Nanobody mutations against PqqD

The target is the pyrroloquinoline quinone biosynthesis peptide chaperone PqqD from unclassified Rhodospirillales.

Target sequence: MNPALSEDGILVLPPWVRLRFDPVRGRHVLLAPERVLFPCPTAVAILERLGEGRRFGDLVETLAAEFDAPREVIARDVRAMMEDLLAQDFLTLRPSETVDG

Starting nanobody, numbered sequentially along the chain: QVQLQESGGGLVQAGGSLRLSCAASGNISSSNPRGWYRQAPGKERELVASIGFFGMTDYADSVKGRFTISRDNAKNTVYLQMNSLKPEDTAVYYCAAPKNPAFDLVYEDDEDYAYWGQGTQVTVSS

All structures and binding effects here are computed predictions, and none has been tested by experiment.

What does F54M do in the nanobody's CDR2? Predicted binding is weaker, and the starting design remains the current lead. F54 nestles among target T42, F67, I74, D77 and V78, and its backbone hydrogen-bonds to D77. The mutant cannot be placed reliably on the target. Flexible methionine probably fills this largely hydrophobic pocket less well than a rigid ring.

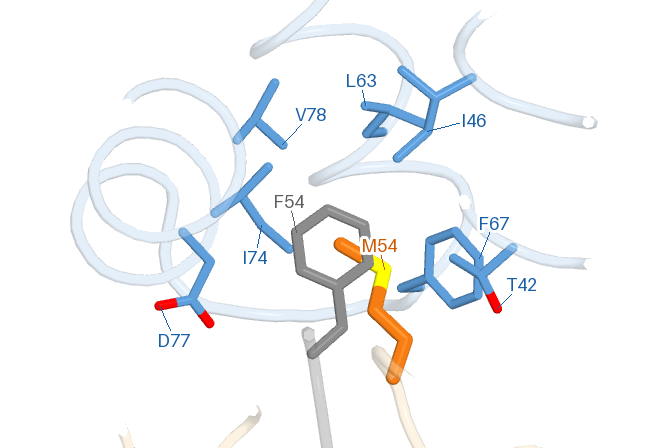
F54M near target T42, F67, I74, D77 and V78, with the old side chain gray, the new one orange and target residues blue. The close-ups each come from a single predicted structure, whose polar contacts are dashed; the text counts only contacts that most of the models share.

How does the neighboring CDR2 mutation F53L fare? Predicted affinity is higher, and this mutant becomes the current lead. The phenylalanine lay against target T42, D77 and M81, whereas leucine meets T42, A43 and D77. Binder F54 also reaches target I46, although binder A102 loses touch with target L85. The smaller side chain may fit more comfortably between these helical residues and help its neighbor settle.

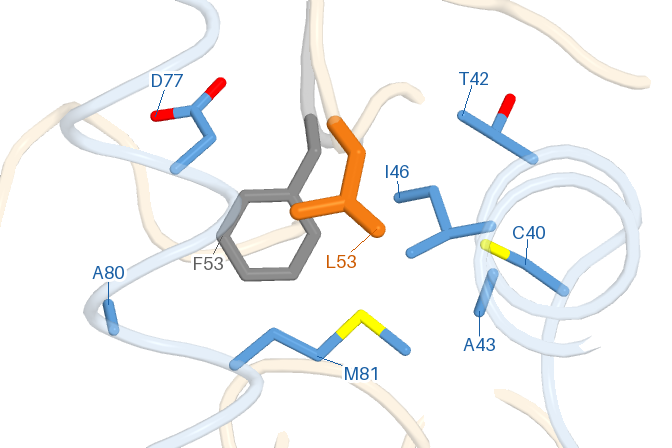
F53L beside target T42, A43, D77 and M81.

With L53 in place, what is the effect of F54M? It is predicted to impair binding, so F54 stays. The ring's surroundings in the current lead include target I46 and L63 as well, while the methionine mutant has no dependable modeled position. The preference for phenylalanine holds with either neighbor.

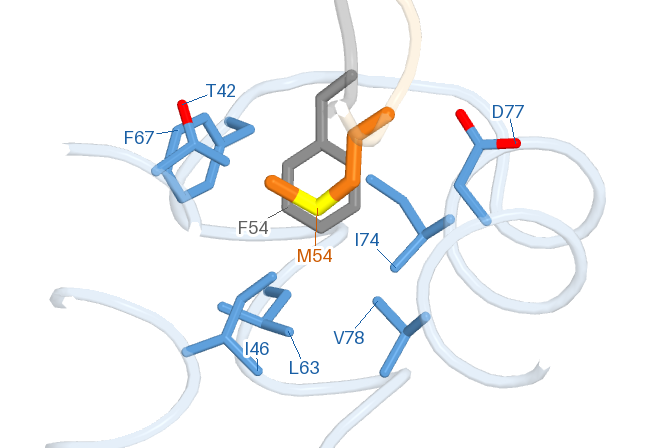
F54M among target I46, L63, F67, I74 and V78.

What happens when F54Y is paired with Y107S in CDR3? Predicted binding is much weaker, and both are dropped. Binder Y107 had rested on target F38 and hydrogen-bonded to the backbone of V36. The model cannot settle on a complex for the mutant. Burying a hydroxyl in the F54 pocket could be costly, as could removing the ring at 107, but this pair does not separate the two.

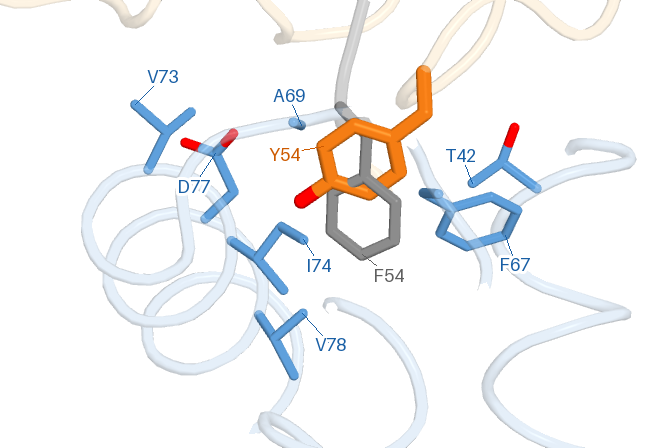
F54Y near target F67, A69, V73 and I74.

What about L53M together with N100K in CDR3? Predicted affinity falls, leaving the current lead unchanged. Binder L53 had contacted target T42, A43 and D77, and binder N100 had hydrogen-bonded to target D84. Lysine could in principle pair with that aspartate, but the mutant's placement is too uncertain to show it, and either mutation could be responsible.

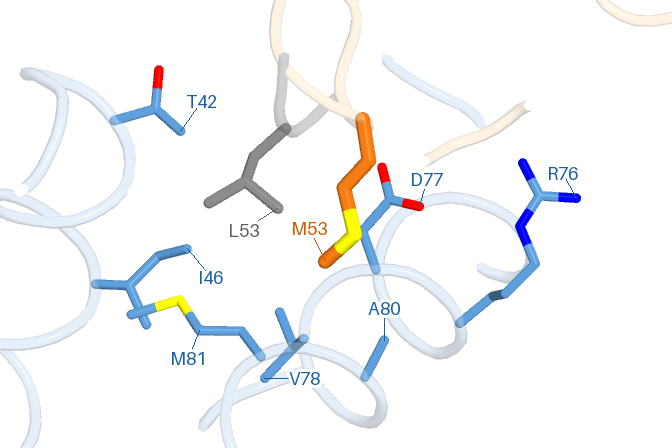
L53M near target T42, D77 and M81, with the mutant laid onto the earlier design's pose.

How does L53V compare with the current lead? Its predicted binding is far weaker, so leucine is retained. No reliable arrangement of the complex emerges. Valine is hydrophobic too, but it is shorter and branches closer to the backbone, so it may be unable to reproduce leucine's fit against target T42 and A43.

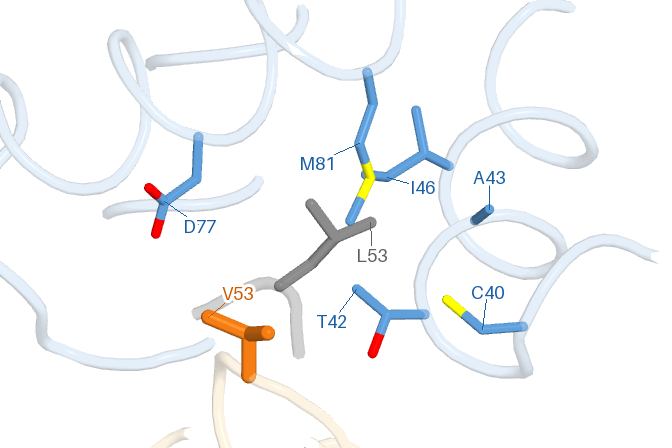
L53V beside target T42, A43 and D77.

And L53M combined with N100R? This pair is predicted to impair binding and is set aside. As with lysine, offering a positive charge to target D84 yields no trustworthy model of the complex. Both double mutants contain L53M, so they cannot tell us how a basic residue at binder position 100 would behave alone.

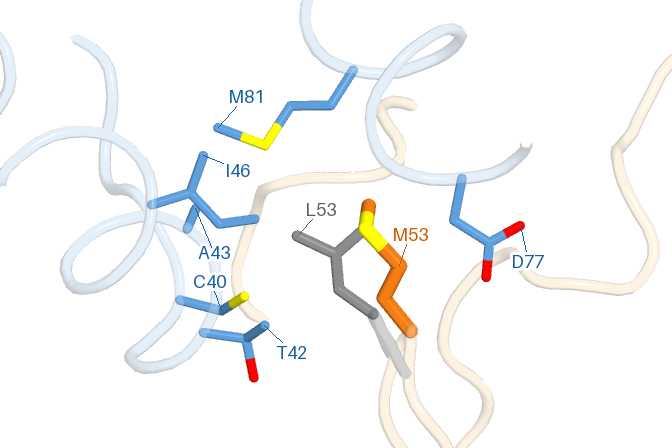
L53M alongside target T42, A43, I46 and D77.

What does L53N do? Predicted affinity is much lower, and L53 stays. Asparagine resembles leucine in outline but ends in a polar amide, and the mutant's position on the target is unresolved. The patch around target T42 and A43 seems to need nonpolar character as well as a suitable shape, despite the nearby D77.

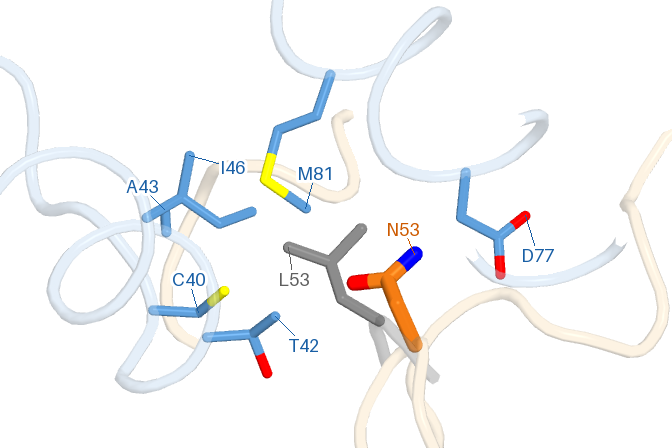
L53N near target T42, A43 and D77.

What follows from M56I in CDR2 plus F103V in CDR3? Predicted binding is much stronger, and both mutations join the current lead. Binder M56 touched target T42 and F67, while isoleucine keeps only F67. Binder F103 leaned on target L37 and L85, while valine merely grazes L37, F38, P39 and C40. Elsewhere, binder S31 gains contact with target D77 as L53 loses it. These contacts do not explain so large a gain, and neither mutation can be credited alone.

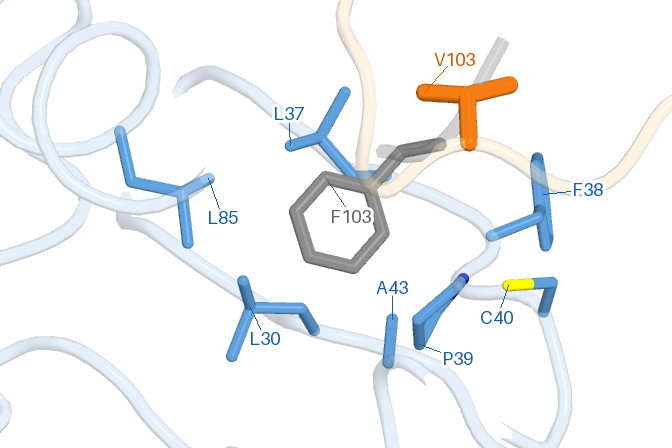
F103V near target L37, F38, P39, C40 and L85.

How does the CDR3 mutation Y107W perform? Predicted affinity is essentially unchanged, so the current lead keeps tyrosine. Here Y107 only brushes target R27, whereas tryptophan spreads across R25, R27 and F38, and binder L53 regains target D77. A broad ring can lie well against arginines and other aromatics, but the extra contact brings no evident benefit.

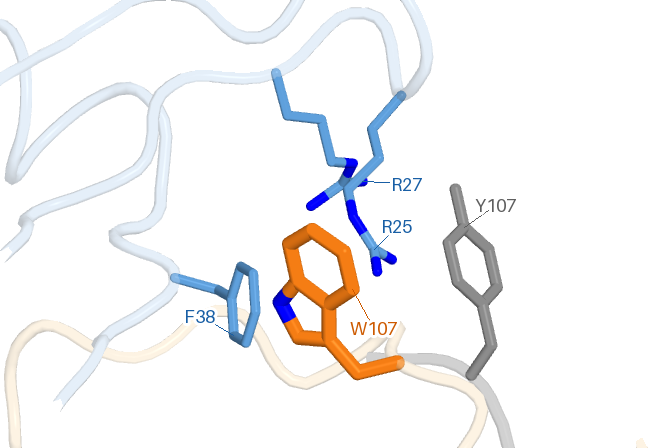
Y107W beside target R25, R27 and F38.

What does L53V do alongside I56 and V103? It is predicted to impair binding severely and is not kept. Valine contacts target T42, D77 and M81 and forms a backbone hydrogen bond to T42, but gives up A43. New contacts appear elsewhere, including a salt bridge from binder D58 to target R27. However, binder S31 and F54 both lose their hold on target D77, including the F54 backbone hydrogen bond. The shorter side chain may shift CDR2 at the expense of that anchor.

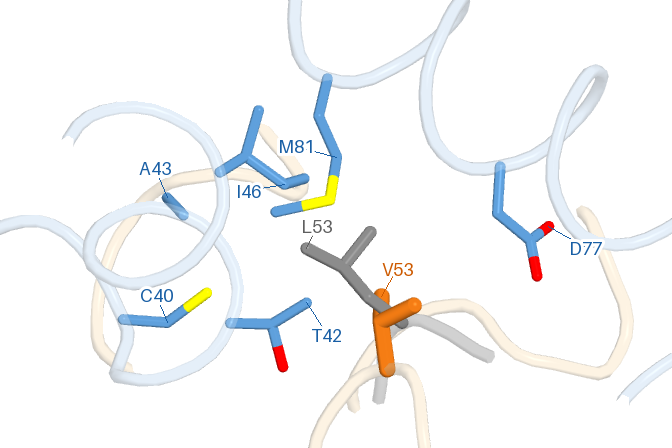
L53V with target T42, A43, D77 and M81.

What comes of V103Y and D104V together in CDR3? Predicted affinity drops sharply, and neither is carried forward. Tyrosine rests on target L37, which valine only skimmed. Binder D104 had a salt bridge to target R27 and a backbone-to-backbone hydrogen bond with F38, and V104 loses both, keeping just the contact with C40. Losing these polar links is a plausible cause, although the added bulk at 103 may contribute.

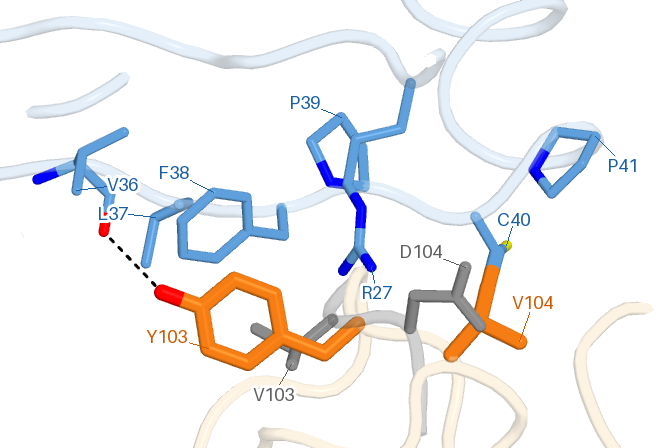
V103Y and D104V near target R27, L37, F38 and C40.

How about I56N with the CDR3 mutation A102P? Predicted binding is far weaker, so the current lead stands. Binder I56 lay against target F67, while binder A102 touched target M81 and shared a backbone hydrogen bond with C40. The mutant finds no convincing placement. Proline has no backbone NH to donate and restricts the loop, and asparagine is a poor hydrophobic partner for F67, so either could be at fault.

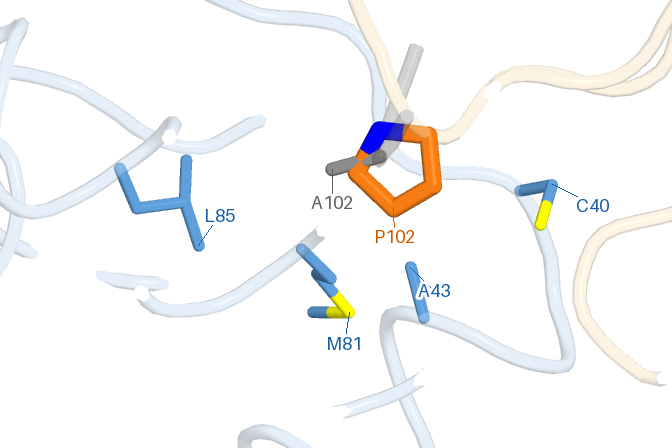
A102P near target C40, A43, M81 and L85.

What is the effect of N100G on its own? It is predicted to improve binding and enters the current lead. The asparagine sat against target L37 and D84, while glycine makes only faint contact with D84. Meanwhile, binder L53 reaches target D77 and binder V103 settles onto target L37. Removing the side chain may give CDR3 the room or backbone freedom to seat its other residues better.

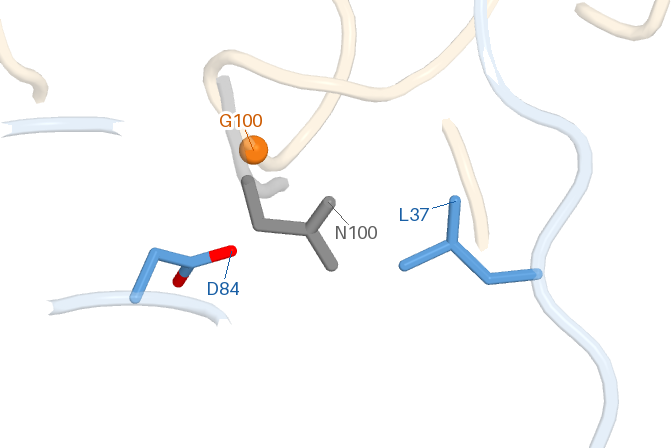
N100G beside target L37 and D84.

What happens if L53F restores the starting residue? Predicted affinity is much lower, and leucine remains. The ring touches target D77 and M81 but loses T42 and A43, and binder V103 comes away from target L37. This agrees with the earlier comparison and suggests that phenylalanine is too bulky to sit where leucine does.

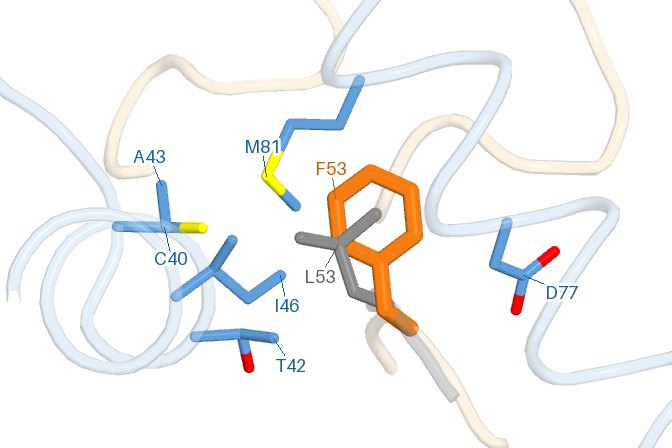
L53F near target T42, A43, D77 and M81.

How does Y113I, toward the end of CDR3, affect the design? Predicted binding stays about the same, and the current lead is retained. The tyrosine rests against target F38, while isoleucine has no lasting contact with the target. That aromatic contact therefore appears to contribute little.

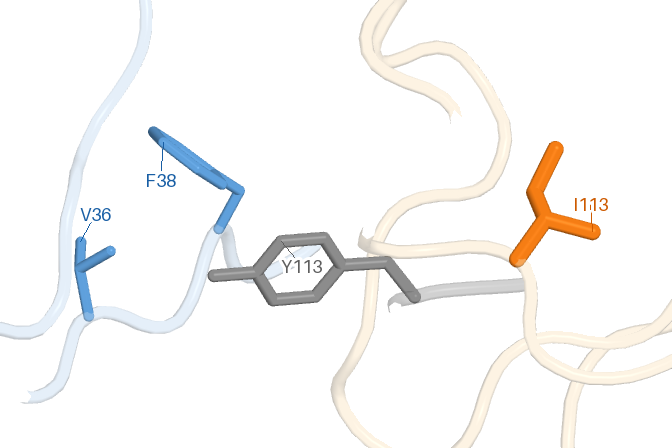
Y113I near target V36 and F38.

The best design overall carries F53L, M56I, N100G and F103V. Its interface is modeled with confidence, and its predicted binding is much stronger than that of the starting nanobody.

Final sequence: QVQLQESGGGLVQAGGSLRLSCAASGNISSSNPRGWYRQAPGKERELVASIGLFGITDYADSVKGRFTISRDNAKNTVYLQMNSLKPEDTAVYYCAAPKGPAVDLVYEDDEDYAYWGQGTQVTVSS

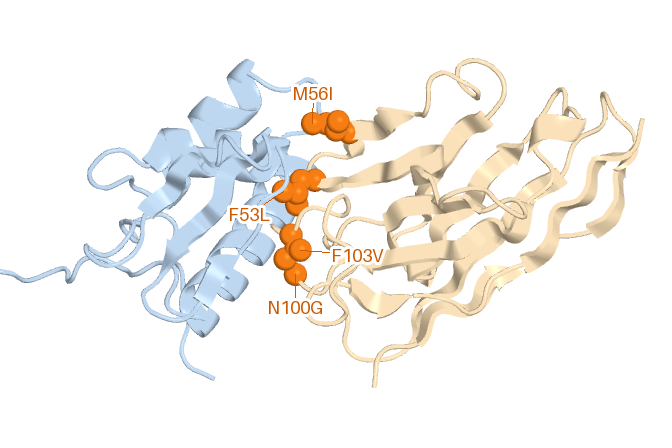
The whole final complex, with the target pale blue, the binder pale orange and side chains that differ from the start as orange spheres.

The predictions favor a binder that anchors CDR2 with closely fitting hydrophobic side chains. Binder position 54 does best with phenylalanine, lodged among target T42, I46, F67, I74 and V78, with its backbone bonded to D77. Position 53 prefers leucine against target T42, A43 and D77, while larger phenylalanine, shorter valine and polar asparagine all lower predicted affinity. Isoleucine at 56, against target F67, is favored as a pair with valine at 103, against target L37.

In CDR3, the predictions favor small residues, with glycine at 100, and designs that preserve the backbone hydrogen bonds from binder A102 to target C40 and from binder D104 to target F38. Methionine at 54 is best avoided. So are tyrosine at 54, asparagine at 56, proline at 102 and valine at 104, though each of those was tried only with another mutation. Enlarging the ring at 107 or removing it at 113 barely changes predicted binding, so fit at the central positions appears to matter more than added contact around target F38.